A proline in an exposed loop was the landmark of this site, with the starting binder gathered around its ring and reaching across to the helices beside it. The target was the Activator of Hsp90 ATPase homologue 1/2-like C-terminal domain-containing protein from Marisediminicola, and the binder a 63-residue miniprotein. All structures and binding changes here were computational predictions, not observations.

Target sequence: MNELQFERDYDLPRGIVWAALVDPVLVSGWLGEADIEPVAGGRYRLDWLGSPHFPGTDGTIGAILEPEHLTIASERHGTFDFRLDELDGGSRGTSTRLRLTVTAVIDTPFAGRVRETWLAALEQLAELLRGHPVDWARYPVPVSRSRPEQGRG

Starting binder: MKYFIKDGKLYIIYDGRVLEAIVKQEIYEGNRLIYLIIKVKLPEEDQKINDRPYTTAILYLDQ

Predicted starting complex, target first:
């Protein structure tokens, strides 16, 4: 069982960063096509962008406390715990510290790939929040998506 | 990112190009519109590279 932790500061208020976690149109700009019912016990389905052979996430929202805490639990991909802290300063008055904890059973050979997938996603989130039209060709495609290692060839 | 409206349609100016955009959502702070969530139609060459006709953007209006 692995716990991966990520921390990223975004130069925007929590309201905008929160929307990027729960609004399916924004979620599709950095993480995947989503079907979200934004209430406790609601659905959080995600078809990961750029990984057509990777199974989608059929998750359930645990905690949801706008604009600071969202948890998503799934049996296959584990638990995602997003926390947003407000920081002083930023281009719009305040900024956001995003903390993500991914708790899952991850086979050791794949732990690095899972880490790099989330790092790439959080980098895409930064570009989305800068107001740039998202360009999937400019960011690394997750290794498991773009390199069919033929583990069952 | 600069923008204009013509004939009821939104266009953005990005990387020296004029791109048609579809407004998906308007976000307010109080009574002031502060940003739009949009889908931007990609130029044909970029559609091939991105394997999609549209991409997501946020258009900030309070600048």
């Amino acid at each position: 069982m692995n716990e991966l932790q990520f921390e990223r500061d975004y130069d925007l208020p929590r309201g905008i960063v929160w929307a990027a976690l729960v609004d399916p149109v924004l979620v599709s700009g950095w993480l995947g096509e989503a079907d979200i019912e934004p209430v406790a016990g609601g659905r959080y389905r995600l078809d990961w962008l750029g990984s057509p052979h990777f199974p989608g996430t059929d998750g359930t929202i645990g905690a949801i406390l706008e604009p600071e805490h969202l948890t998503i639990a799934s049996e296959r991909h584990g638990t995602f715990d997003f926390r947003l802290d407000e920081l002083d300063g930023g281009s719009r008055g305040t900024s956001t510290r995003l903390r993500l904890t991914v708790t899952a059973v991850i086979d050791t050979p794949f732990a690095g790939r899972v880490r790099e997938t989330w790092l790439a996603a959080l980098e895409q989130l930064a570009e989305l929040l800068r107001g740039h039209p998202v360009d999937w060709a400019r960011y690394p495609v997750p290794v498991s998506r773009s390199r069919p290692e033929q583990g069952r060839g | 990112m600069k923008y204009f409206i013509k004939d009821g349609k939104l266009y953005i100016i990005y990387d020296g190009r004029v791109l048609e955009a579809i407004v998906k959502q308007e976000i307010y702070e109080g009574n002031r519109l502060i940003y739009l969530i949009i889908k931007v139609k990609l130029p044909e060459e970029d559609q091939k590279i991105n394997d999609r006709p549209y991409t997501t953007a946020i258009l900030y209006l309070d600048q």

The proline was target P133, flanked by binder M1, Y14, T55 and A57. Binder T56 made a backbone hydrogen bond with target V134, while binder I58 lay against target I16, L26, L128 and L129. Each variant was built on the best design so far, and every changed position belongs to the binder.

The first variant, T to I at position 56 and I to F at position 58, was judged far worse than the start in predicted binding. No reliable pose emerged. Both neighbours on the fifth strand had grown, so crowding was plausible, but neither could be blamed alone.

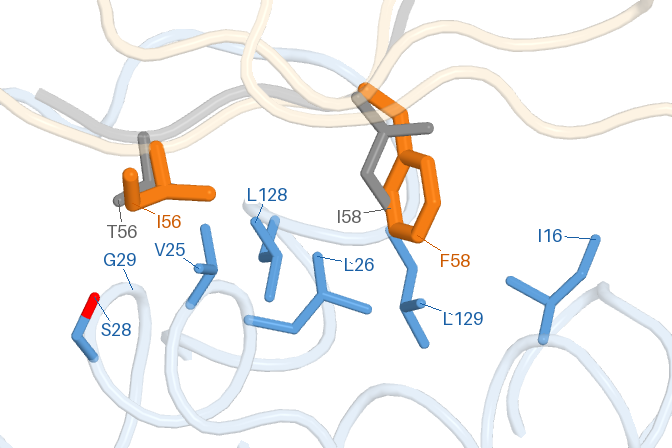
Changes at 56 and 58 near target L26, G29 and L128, with old side chains gray, new ones orange and target residues blue. Throughout, dashed lines are the polar contacts of just the one model drawn; only those that persist from model to model count as bonds in the text.

With K to Y at position 24, Q to R at 25, T to V at 56 and Y to L at 60, the design was expected to come out about level. Binder Y24 gained a hydrogen bond and R25 a salt bridge to target D23. However, binder V56 lost the backbone bond to target V134, and L60 only grazed the tyrosine's former partners. Gains and losses may have cancelled, and the starting design stayed.

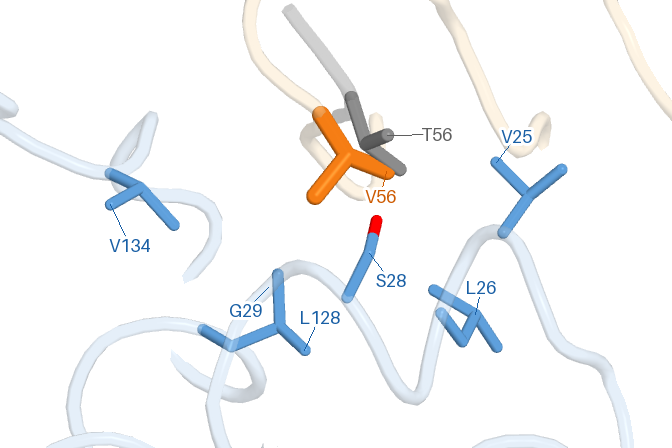
T to V at 56, near target V25, G29 and V134.

The predicted consequence of A to P at position 57 was greatly weakened binding, with no trustworthy pose. The alanine had rested on target P133. Proline lacks a backbone NH and suits strands poorly, so it probably distorted this central segment.

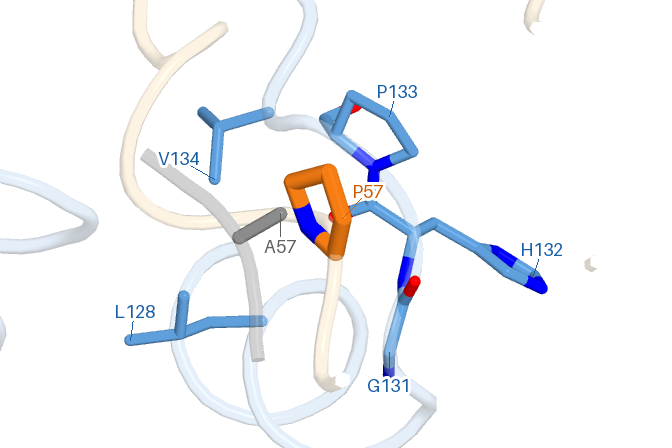
A to P at 57, laid onto the earlier pose near target P133 and V134.

The variant with K to R at position 39 and I to E at 58 was judged far worse in modelled binding and could not be placed with confidence. The lysine had hydrogen-bonded to target S28. A carboxylate among the target's leucines was the likelier problem, since burying charge is costly.

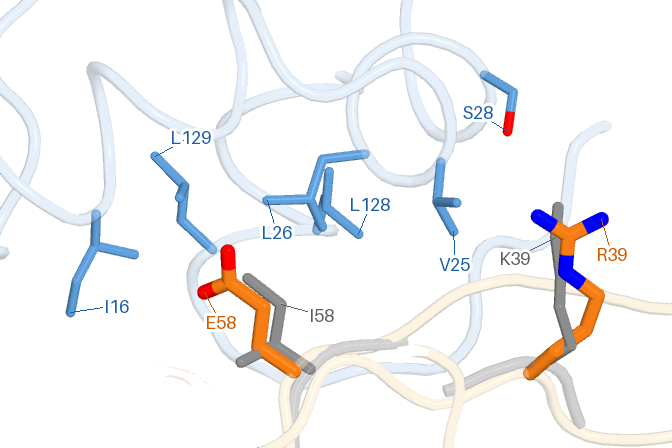
Changes at 39 and 58, laid onto the earlier pose near target S28, L26 and L129.

Y to W at position 14 with Q to K at 25 was expected to come out ahead, and both were kept. The tryptophan covered target H132 and P133 as the tyrosine had, but with a broader ring. The lysine turned a glancing contact with target D23 into a salt bridge. Either could have helped.

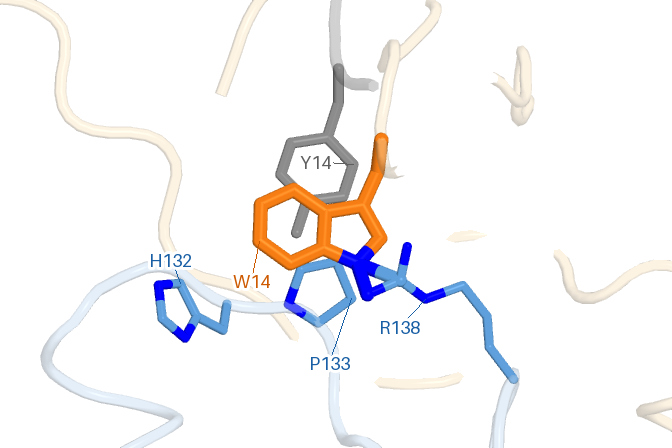
Y to W at 14, beside target H132 and P133.

Changing W to R at position 14, K to S at 24, N to H at 50 and T to E at 56 greatly weakened predicted binding. The pose shifted. Binder R14 left the proline, S24 barely reached target V25, H50 lost the hydrogen bond to target W136, and E56 lost those to target V25 and S28.

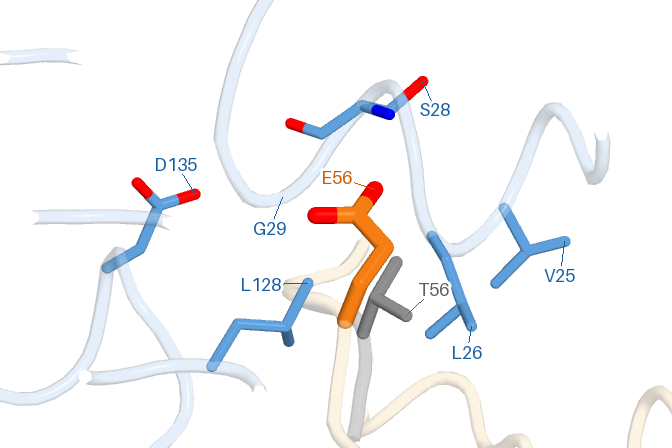
T to E at 56, near target V25, S28 and G29.

The K to P variant at position 24 was judged worse in predicted binding. Contact with target V25 faded, binder N50 lost its bond to target W136, and binder D46 approached the like-charged target D135. Since tyrosine had been tolerated here in company, proline's strain on the strand was a reasonable suspect.

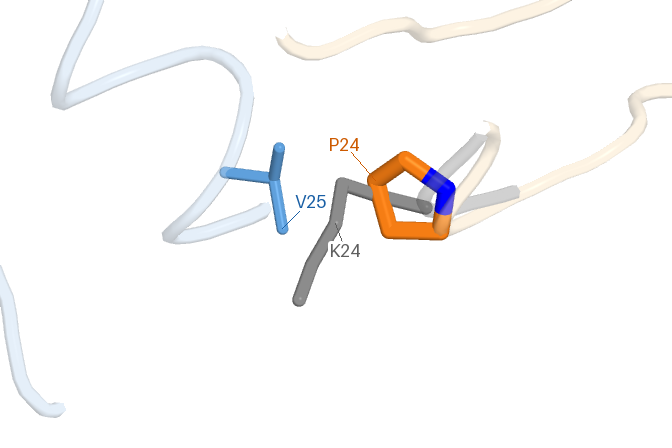
K to P at 24, beside target V25.

N to Q at position 50 was expected to come out ahead, and was carried forward. The glutamine kept the hydrogen bond to the backbone of target W136, while also touching and hydrogen-bonding to target D135. One extra methylene apparently gave the amide a better reach along this loop.

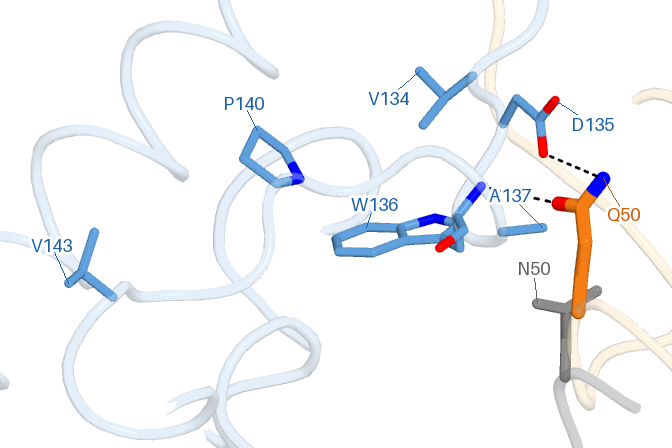
N to Q at 50, near target D135 and W136.

The computed consequence of M to Q at position 1, R to M at 52 and I to F at 58 was far weaker binding, without a credible pose. The first two residues had touched target P133 and W136. Phenylalanine at 58 had now accompanied two lost poses, suggesting a patch too tight for a ring.

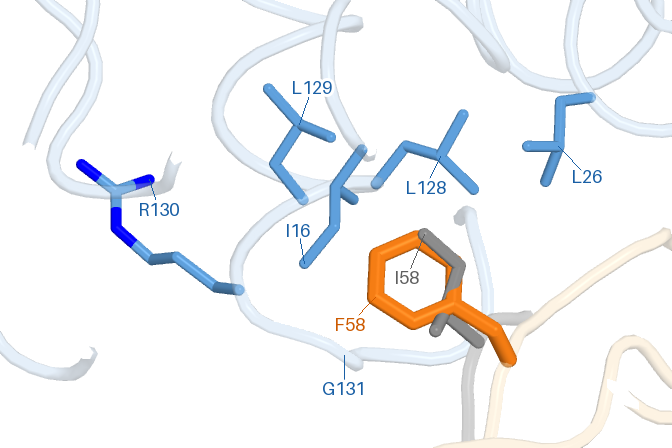
I to F at 58, laid onto the earlier pose near target I16, L26 and L129.

The K to E variant at position 39 was judged worse in modelled binding. The hydrogen bond to target S28 disappeared, and the glutamate only brushed target V25. The site seemed to prefer lysine's long reach and donor tip.

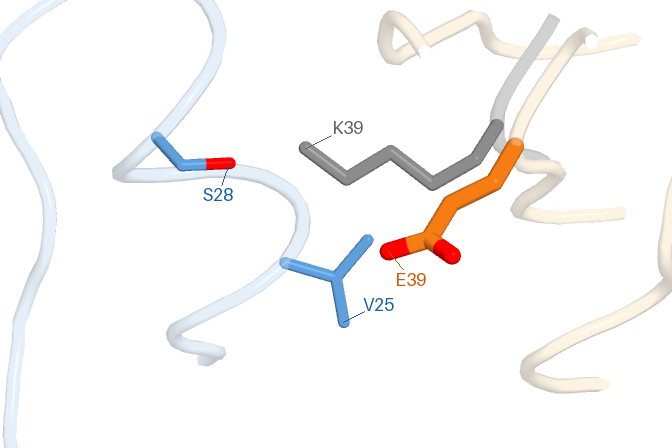
K to E at 39, near target V25 and S28.

I to A at position 37 was expected to finish level with the best design so far, and was not adopted at this point. Alanine still touched target V25 and L26, so the larger side chain appeared dispensable.

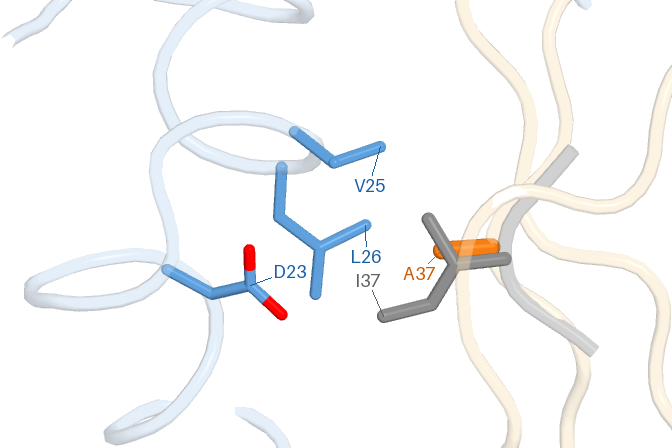
I to A at 37, near target V25 and L26.

Changing R to K at position 52, T to S at 56 and A to R at 57 sharply weakened predicted binding. The binder shifted: K52 left target W136, S56 lost the backbone bond to target V134, and R57 left target P133. Arginine was probably too bulky for the alanine's place, though it was not tested alone.

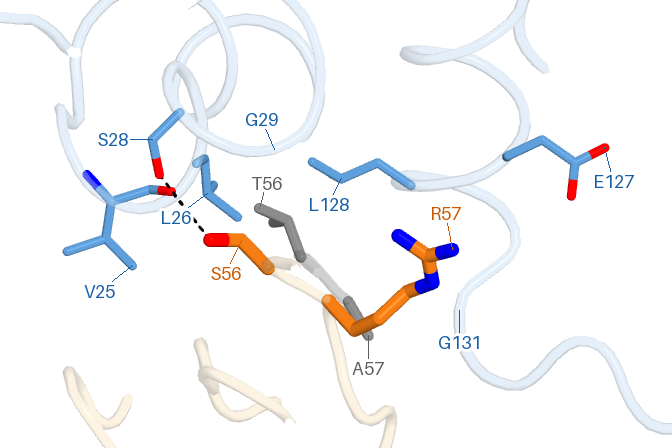
Changes at 56 and 57 near target V25, S28 and L128, with the old binder laid onto the new pose.

The variant with D to E at position 15, I to A at 37, I to R at 49 and L to M at 61 was judged better in predicted binding, and all four were kept. Where isoleucine had grazed target A137, binder R49 formed a salt bridge with target D135. This was the likeliest contributor, since positions 15 and 61 made no lasting contact and alanine at 37 had been neutral alone.

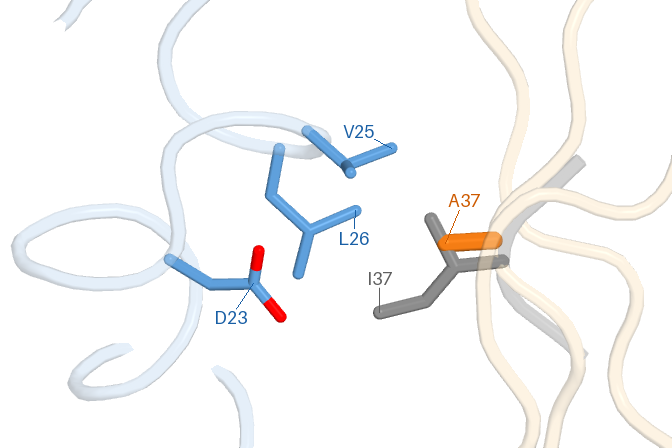
I to A at 37, near target D23, V25 and L26.

A to L at position 37, K to R at 39 and R to K at 52 were together expected to fall far behind. All three kept their target partners, although binder T56 lost touch with target L128 and binder K25 lost some contact with target D23. The contacts did not explain so large a drop.

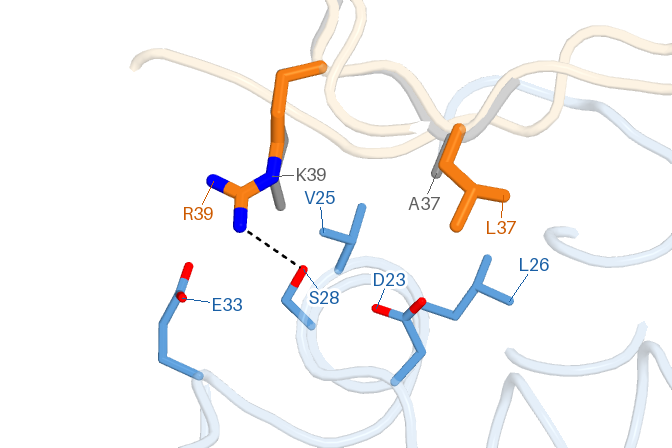
Changes at 37 and 39, near target V25, L26 and S28.

The predicted consequence of A to E at position 37, K to N at 39, Y to M at 60 and D to S at 62 was much weaker binding, with no dependable pose. The changes put charge beside a greasy patch, shortened the partner of target S28, and removed the groups that bonded to target L129 and R92.

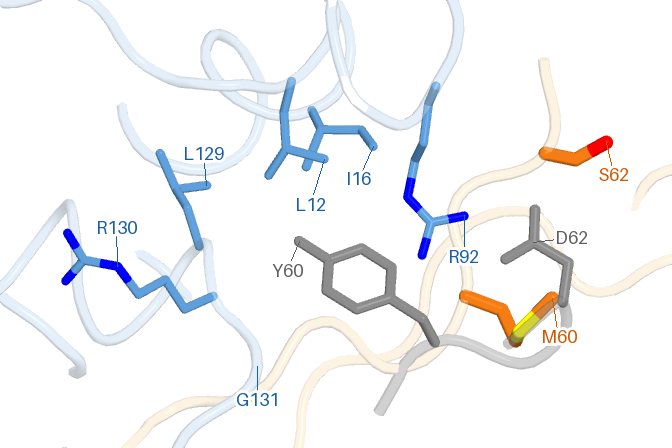
Changes at 60 and 62, laid onto the earlier pose near target L12, R92 and L129.

The Y to H variant at position 3 was judged equivalent in computed binding and was not kept. Neither residue made lasting contact with the target.

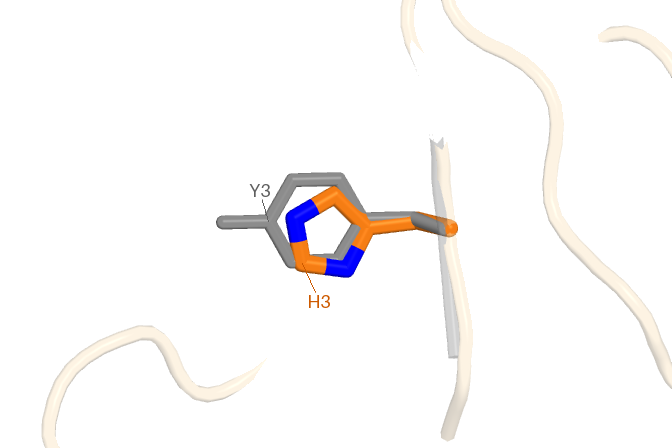
Y to H at 3, with no target residue close enough to draw.

With R to Q at position 49, Q to K at 50, R to Y at 52 and I to L at 58, the design was expected to trail badly. Binder Y52 gained a hydrogen bond to target E33, and L58 kept its leucine neighbours. But positions 49 and 50 let go of the target and binder T56 lost its backbone bond, which probably outweighed the gain.

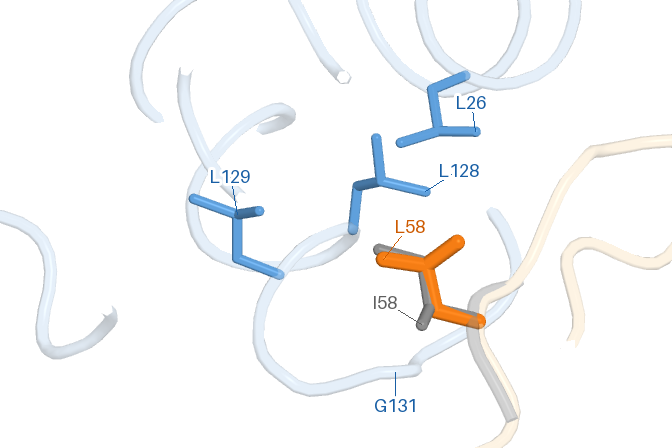
I to L at 58, near target L26, L128 and L129.

Changing L to M at position 19, I to V at 27 and D to G at 51 strengthened predicted binding, and all three were kept. None touched the target steadily before or after, so the contacts offered no explanation. An effect on the binder's own shape was possible.

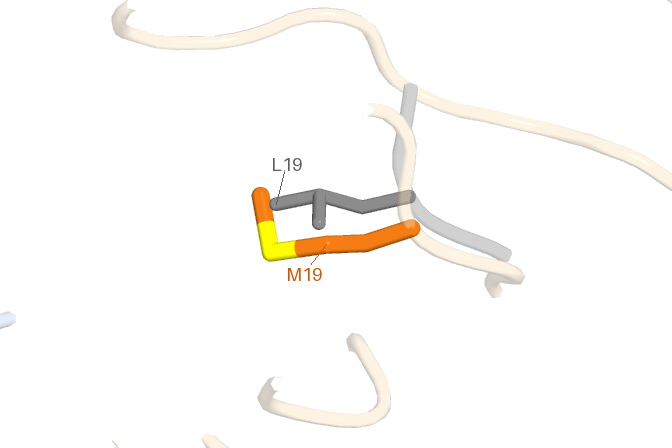
L to M at 19, with no target residue close enough to draw.

The variant with A to F at position 37, R to Q at 49, T to I at 56 and A to L at 57 was judged worse in modelled binding. The larger side chains added contacts, with binder F37 reaching target I16 and A19. Yet the salt bridge to target D135 vanished, as did the bonds from binder 56 to target S28 and V134 and from binder K39 to target S28. Extra bulk apparently did not repay the lost polar contacts.

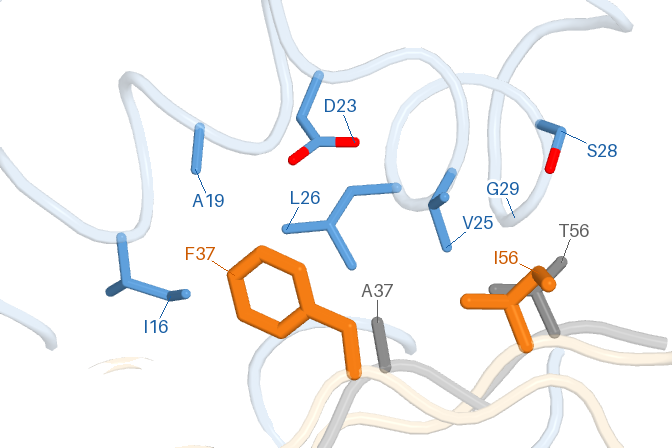
Changes at 37 and 56, near target A19, L26 and S28.

The best design overall was the one that gained M19, V27 and G51, on top of W14, E15, K25, A37, R49, Q50 and M61. It was predicted to bind far better than the start, with a confidently modelled interface.

Final binder: MKYFIKDGKLYIIWEGRVMEAIVKKEVYEGNRLIYLAIKVKLPEEDQKRQGRPYTTAILYMDQ

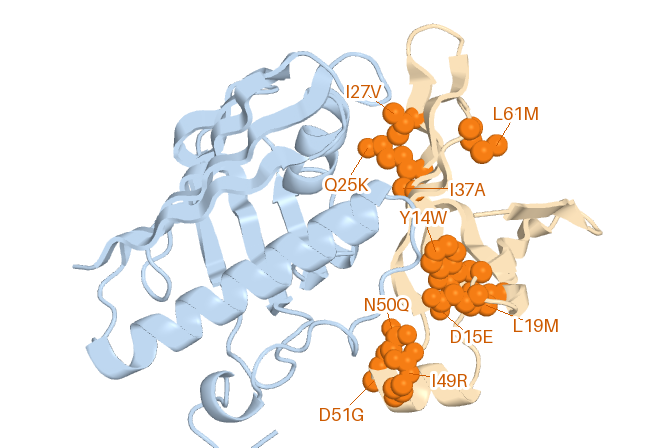
The final complex, target pale blue and binder pale orange, with side chains that differ from the start as orange spheres.

The predictions favored leaving the binder's fifth strand intact: T55 and a small A57 against target P133, T56 bonding to target S28 and V134, I58 on the target's leucines, and Y60 and D62 near target L129 and R92. Around it, they favored a broad aromatic at 14 over the proline, lysine at 39 for target S28, glutamine at 50 and arginine at 52 along target D135 and W136, and positive residues at 25 and 49 facing target D23 and D135. Alanine sufficed at 37. They disfavored proline at 24 or 57 and glutamate at 39 and, less certainly because those changes came in groups, bulk or charge at 37 and 56 to 58.